User: The target is Fur-regulated basic protein FbpA, from Bacillaceae.

Target sequence: MDIFDEHAKVLKKLFDNKKAQKEIIEKMGNGINSELENQLQTLKKEYCVLSKLERTYDDRYEFN

Starting nanobody, numbered sequentially: QVKLEESGGGLVQAGGSLRLSCAASGRTFSRLTLGWFRQTPGKERELVAAIFRKGNKTHYADSVKGRFTISRDNAKSTVYLQMNSLKPEDTAVYYCAAYNSELGDAYWGPGTQVTVSS

Model: All structures and binding outcomes here are computed predictions, not laboratory measurements.

User: The binder's CDR3 residue Ala106 rests against target Phe15 and Lys18. Can mutating alanine 106 to leucine be regarded as beneficial for binding?

Model: No, it is predicted to be inconsequential, so the starting design remains the reference. Leucine also reaches target Leu14 and Tyr47, but binder Lys54 loses its salt bridge to target Asp58, which may offset the gain.

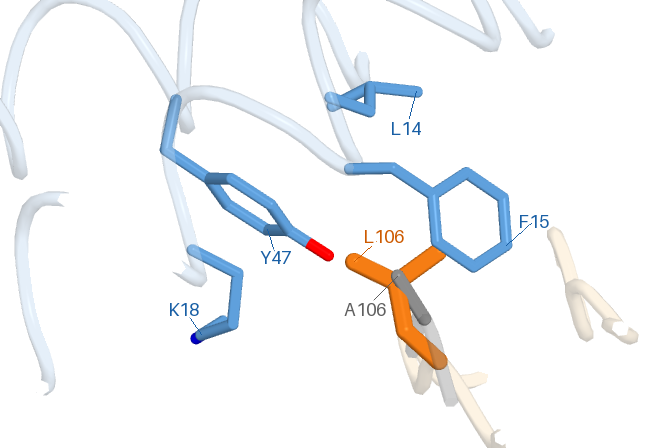
Alanine 106 to leucine beside target Leu14, Phe15, Lys18 and Tyr47, with the old side chain gray, the new one orange and the target blue. Dashes in these pictures mark polar contacts in a single prediction; some don't hold up in repeat predictions, and the text doesn't count them.

User: Tyr99 in CDR3 lies against target Leu11, Leu14, Phe15 and Glu54. Would tyrosine 99 to histidine hurt binding?

Model: Yes, it's predicted to hurt. Histidine keeps those neighbors and hydrogen-bonds to Glu54, while binder Ser101 loses its own bond there. A smaller, more polar ring probably suits this largely hydrophobic patch less well.

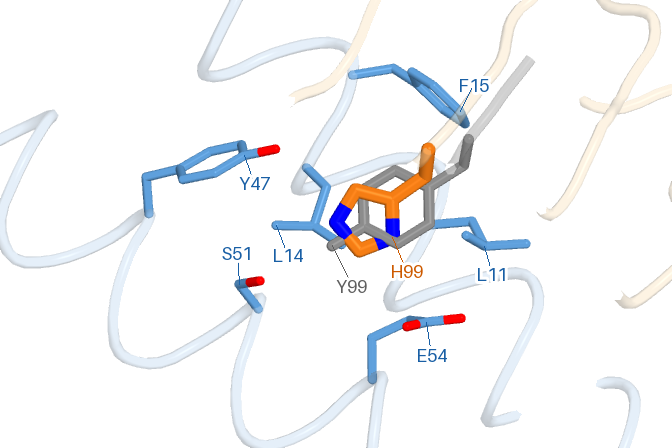
Tyrosine 99 to histidine, with target Leu11, Leu14, Phe15 and Glu54.

User: Tyr107 in CDR3 only grazes target Phe15. Is binding lower or higher after tyrosine 107 to phenylalanine?

Model: Neither; the prediction is essentially the same. Phenylalanine is just as peripheral, so the hydroxyl seems to matter little.

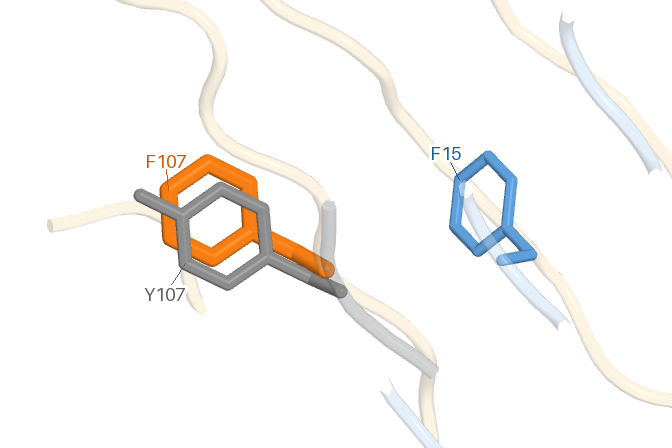
Tyrosine 107 to phenylalanine, with target Phe15.

User: Gly55 in CDR2 has no stable contact with the target. Can glycine 55 to alanine be considered beneficial?

Model: No, it has no real predicted effect. The added methyl only brushes target Glu62 and Asn64, probably too lightly to matter.

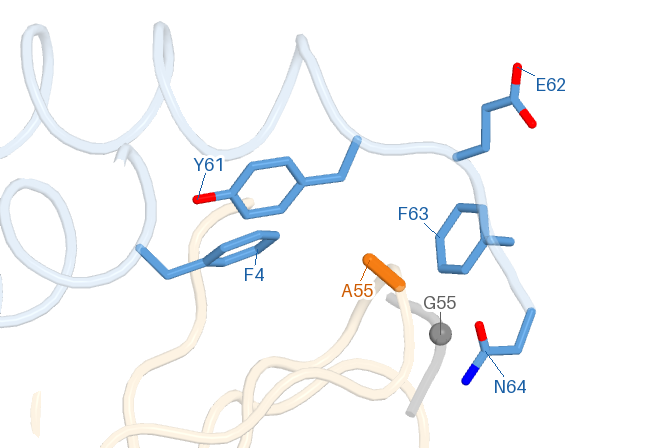
Glycine 55 to alanine, with target Glu62 and Asn64.

User: The next candidate combines threonine 33 to arginine, arginine 53 to lysine, histidine 59 to threonine and tyrosine 99 to arginine. Thr33 in CDR1 grazes target Leu11. In CDR2, Arg53 forms a salt bridge with target Asp58, and His59 touches target Ala8 and hydrogen-bonds to Asp5. Tyr99 covers the hydrophobic patch. Would this hurt?

Model: Yes, predicted binding is worse. Both new arginines pair with target Glu54, and Arg33 also with Asp58. But the pose shifts, Lys53 has no lasting contact, the Asp5 bond disappears, and binder Phe52 leaves target Phe4 and Leu11. The new salt bridges apparently cannot compensate, though no single mutation can be blamed.

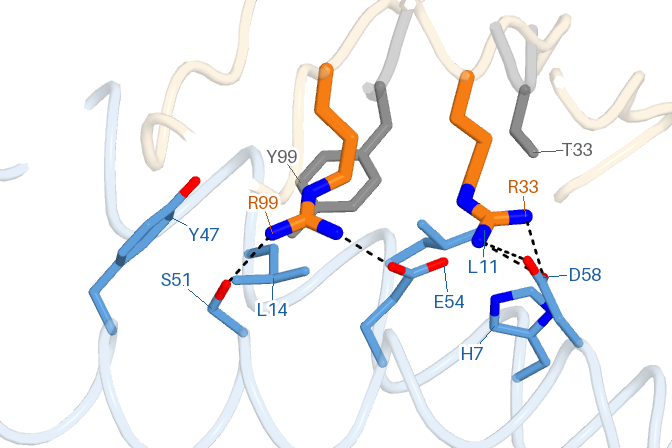
Tyrosine 99 to arginine and threonine 33 to arginine, with target Leu11, Leu14, Glu54 and Asp58.

User: Asp105 in CDR3 lightly touches target Tyr47. Is binding lower or higher after aspartate 105 to asparagine?

Model: Higher, by prediction, and this candidate becomes the reference. Asparagine still hardly meets Tyr47, but binder framework Trp108 gains a hydrogen bond to the backbone of target Phe15 and contact with Lys19. The benefit may be indirect, with the neutral residue letting the loop settle differently.

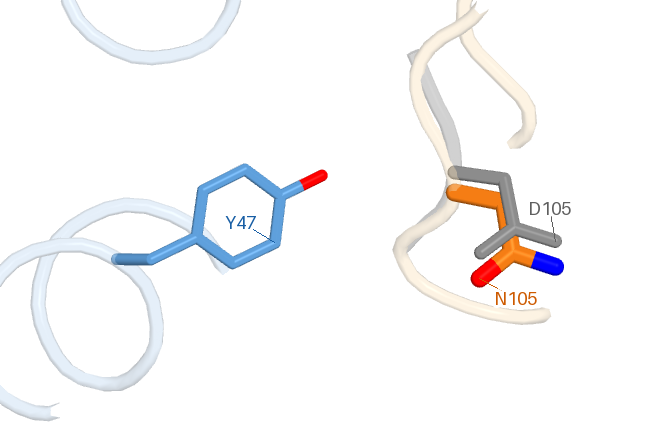
Aspartate 105 to asparagine, with target Tyr47.

User: Binder Arg53 pairs with target Asp58. Can arginine 53 to glutamine be regarded as beneficial?

Model: No, it is predicted to be strongly detrimental. Shorter and uncharged, glutamine scarcely reaches Asp58, which suggests that the salt bridge is a key anchor.

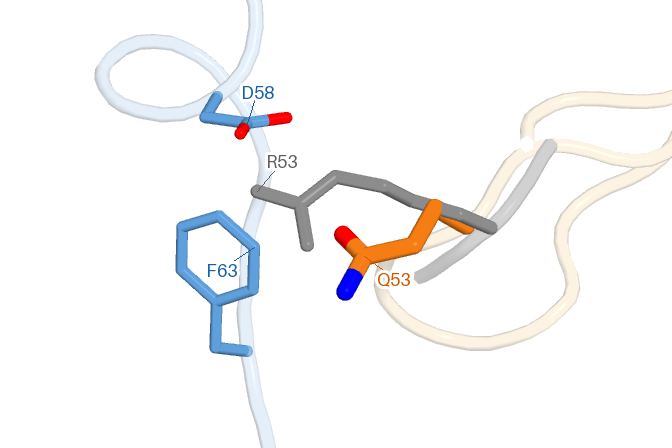
Arginine 53 to glutamine, with target Asp58.

User: Binder Tyr99 still contacts target Leu11, Leu14, Phe15 and Glu54. Would tyrosine 99 to phenylalanine hurt?

Model: Yes, it's expected to weaken binding. Phenylalanine keeps all four neighbors, though binder Ala106 loses target Lys18 and binder Arg45 loses target Lys19. Together with the histidine result, this suggests the site prefers both a large ring and a polar tip.

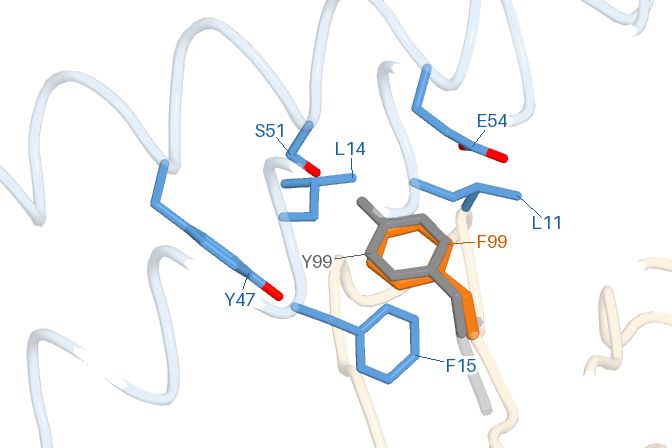
Tyrosine 99 to phenylalanine, with target Leu11, Leu14, Phe15 and Glu54.

User: Now take arginine 53 to tyrosine, serine 101 to arginine, asparagine 105 to leucine and tyrosine 107 to phenylalanine. Arg53 pairs with target Asp58, Ser101 in CDR3 hydrogen-bonds to target Glu54, and the other two are peripheral. Is binding lower or higher?

Model: Much lower, in the prediction. Arg101 forms salt bridges with target Glu54 and Asp58, but Tyr53 offers Asp58 only a hydrogen bond, and binder Arg45 loses its salt bridge to target Asp16. Given the glutamine result, losing Arg53 is a likely contributor, although this candidate doesn't isolate it.

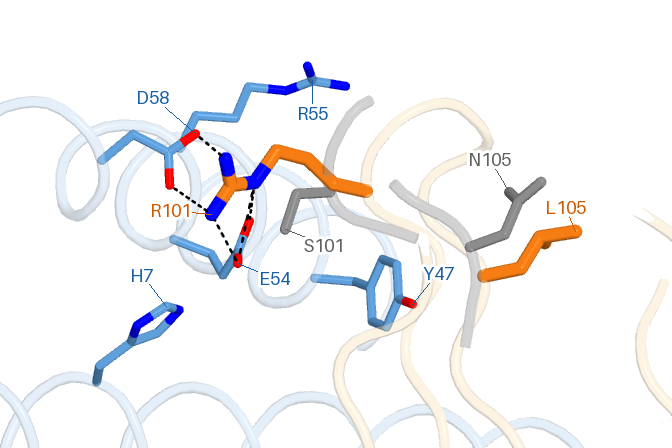
Serine 101 to arginine and asparagine 105 to leucine, with target Tyr47, Glu54, Arg55 and Asp58.

User: Back at binder Gly55, which makes no steady contact, can glycine 55 to serine be considered beneficial?

Model: No, it is modelled as detrimental. Serine finds no partner, and binder Trp108 loses its recently gained contacts. Alanine was tolerated, and the local contacts don't explain the difference.

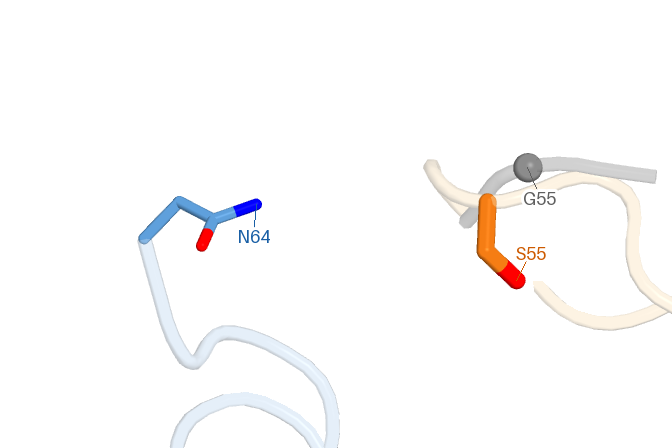
Glycine 55 to serine, with target Asn64.

User: Binder Thr33 just brushes target Leu11. Would threonine 33 to glutamate hurt?

Model: No, it should help, actually, and this predicted gain makes it the reference. Glutamate packs against Leu11, and the backbone of binder Glu102 gains a hydrogen bond to target Arg55. These gains may outweigh placing a negative charge near target Glu54 and Asp58.

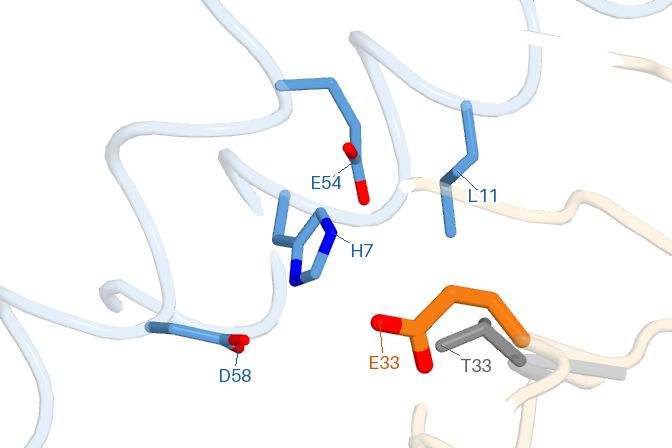
Threonine 33 to glutamate, with target His7, Leu11, Glu54 and Asp58.

User: Next come lysine 57 to tyrosine, leucine 103 to serine, alanine 106 to leucine and tyrosine 107 to phenylalanine. Lys57 in CDR2 touches target Phe4, and Leu103 in CDR3 has no stable contact. Ala106 meets target Phe15 and Lys18, and Tyr107 grazes Phe15. Is binding lower or higher?

Model: Predicted binding is higher, and all four carry forward into the reference. Tyr57 spans target Phe4 and Tyr61, Leu106 adds target Tyr47, and binder Tyr99 hydrogen-bonds to target Ser51, although binder Arg45 loses its salt bridge. The mutations at 106 and 107 were each neutral earlier, so aromatic packing by Tyr57 is a plausible but unproven explanation.

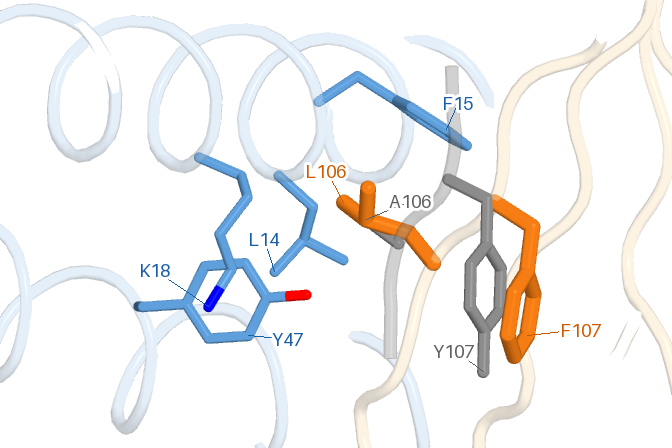
Alanine 106 to leucine and tyrosine 107 to phenylalanine, with target Leu14, Phe15, Lys18 and Tyr47.

User: The backbone of Gly104 in CDR3 hydrogen-bonds to target Tyr47. Can glycine 104 to arginine be regarded as beneficial?

Model: No, the predicted change is negligible. Arginine keeps the backbone bond and adds one to target Ser51, but binder Tyr99 loses its bond there, so the exchange probably evens out.

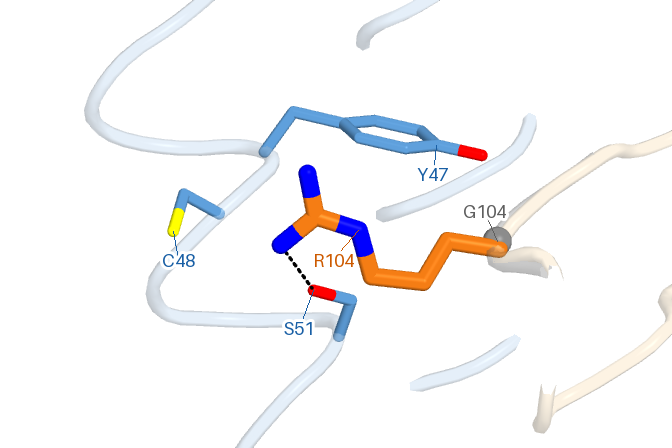
Glycine 104 to arginine, with target Tyr47, Cys48 and Ser51.

User: At that same Tyr47 contact, would glycine 104 to leucine hurt?

Model: No, the model suggests no real effect. Leucine rests on target Ser51, and binder Tyr99 again loses its bond. The backbone bond to Tyr47 survives, and it seems to matter more than the side chain.

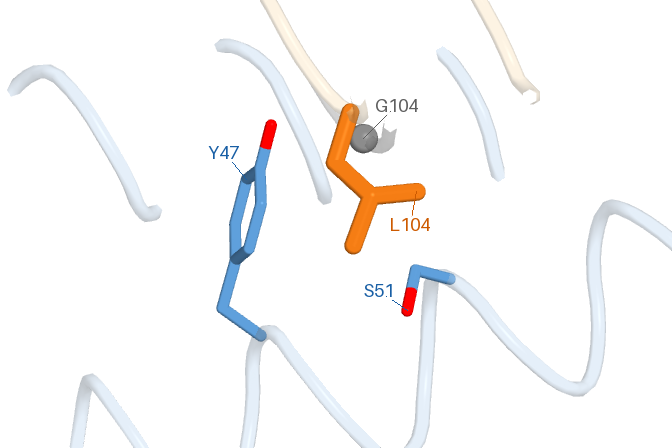
Glycine 104 to leucine, with target Tyr47 and Ser51.

User: Binder Glu33 sits on target Leu11, close to Glu54 and Asp58. Is binding lower or higher after glutamate 33 to asparagine?

Model: Far lower, as computed. Asparagine hydrogen-bonds to both acidic residues but gives up Leu11, and binder Lys54 loses contact with target Asp58. Glutamate's longer side chain may supply packing that these hydrogen bonds cannot replace, though the contacts don't fully explain so large a drop.

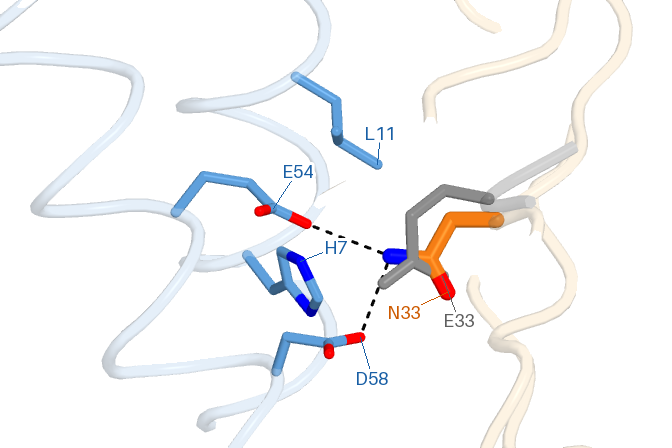
Glutamate 33 to asparagine, with target His7, Leu11, Glu54 and Asp58.

User: Lys54 in CDR2 lies against target Asp58 and Tyr61. Can lysine 54 to leucine be considered beneficial?

Model: No, it is predicted to make little difference. Leucine keeps both contacts, suggesting that this position now contributes packing more than charge.

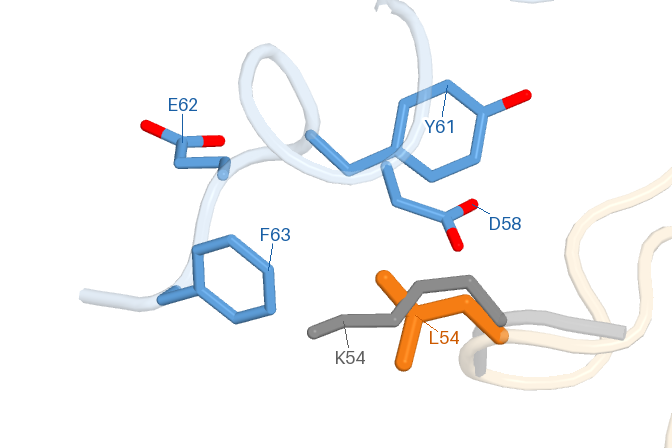
Lysine 54 to leucine, with target Asp58 and Tyr61.

User: Consider phenylalanine 52 to leucine, alanine 97 to tyrosine, tyrosine 99 to histidine and leucine 106 to phenylalanine. Phe52 in CDR2 contacts target Phe4, His7, Ala8, Leu11 and Tyr61, while the other three, in CDR3, all touch target Phe15. Would this hurt?

Model: Yes, it's predicted to hurt badly. The binder cannot be placed reliably, so there are no new contacts to interpret. Histidine 99 was already unfavorable alone, and shrinking Phe52 while crowding Phe15 may add to the damage.

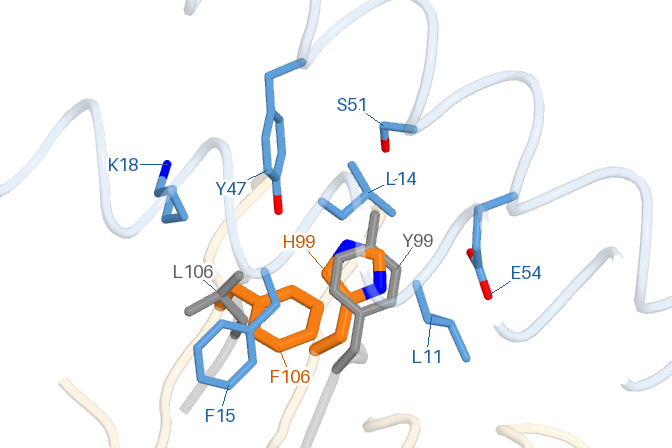
Tyrosine 99 to histidine and leucine 106 to phenylalanine, with target Leu11, Leu14, Phe15 and Lys18.

User: Another candidate has tyrosine 99 to phenylalanine, serine 101 to isoleucine, glycine 104 to alanine and leucine 106 to phenylalanine. Tyr99, Ser101 and Gly104 hydrogen-bond to target Ser51, Glu54 and Tyr47 respectively, and Leu106 touches target Phe15, Lys18 and Tyr47. Is binding lower or higher?

Model: Lower, according to the prediction. The bonds to Ser51 and Glu54 vanish, while Ala104 keeps the one to Tyr47. Phe106 moves toward target Leu11 and Leu14, and Phe99 loses target Phe15. Extra hydrophobic bulk apparently doesn't replace the polar contacts, though the blame cannot be divided.

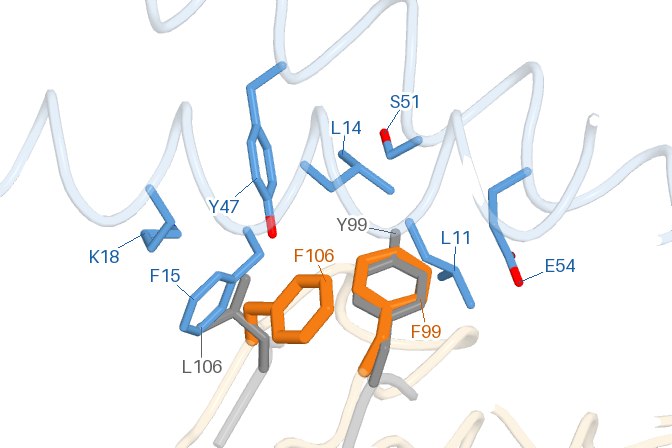
Tyrosine 99 to phenylalanine and leucine 106 to phenylalanine, with target Leu11, Phe15, Ser51 and Glu54.

User: Which design is best overall, and what does this target want?

Model: The best is the current reference, with Glu33, Tyr57, Ser103, Asn105, Leu106 and Phe107. It is predicted to bind far better than the start, with a confidently modelled interface.

Final sequence: QVKLEESGGGLVQAGGSLRLSCAASGRTFSRLELGWFRQTPGKERELVAAIFRKGNYTHYADSVKGRFTISRDNAKSTVYLQMNSLKPEDTAVYYCAAYNSESGNLFWGPGTQVTVSS

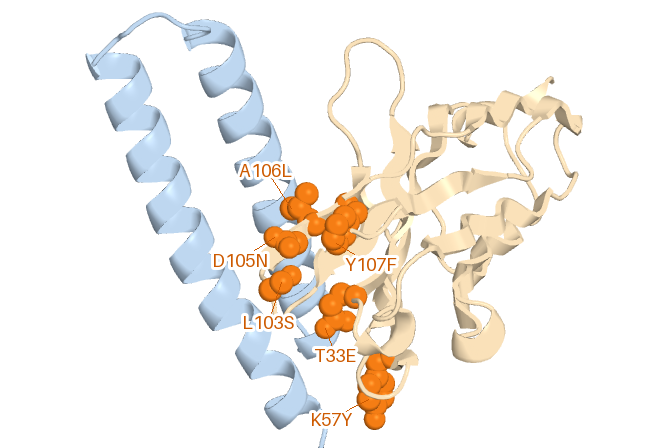
The final complex, with the target pale blue, the binder pale orange and side chains that differ from the start as orange spheres.

The predictions favor covering the target's hydrophobic helical surface. The binder's aromatic Phe52 and Tyr57 meet target Phe4 and Tyr61. Binder Tyr99 covers target Leu11, Leu14 and Phe15, with binder Phe37, Ala97, Leu106 and Trp108 also surrounding Phe15.

They also favor specific polar links: binder Arg53 to target Asp58, His59 to target Asp5, Ser101 to target Glu54, and the backbone at 104 to target Tyr47. Glutamate is preferred at binder position 33 despite the nearby acids, and asparagine over aspartate at 105. Positions 54, 104 and 107 tolerate the substitutions tried.

The predictions argue against replacing Arg53 or Tyr99, putting asparagine at 33 or serine at 55, and giving up established packing for additional salt bridges or hydrogen bonds.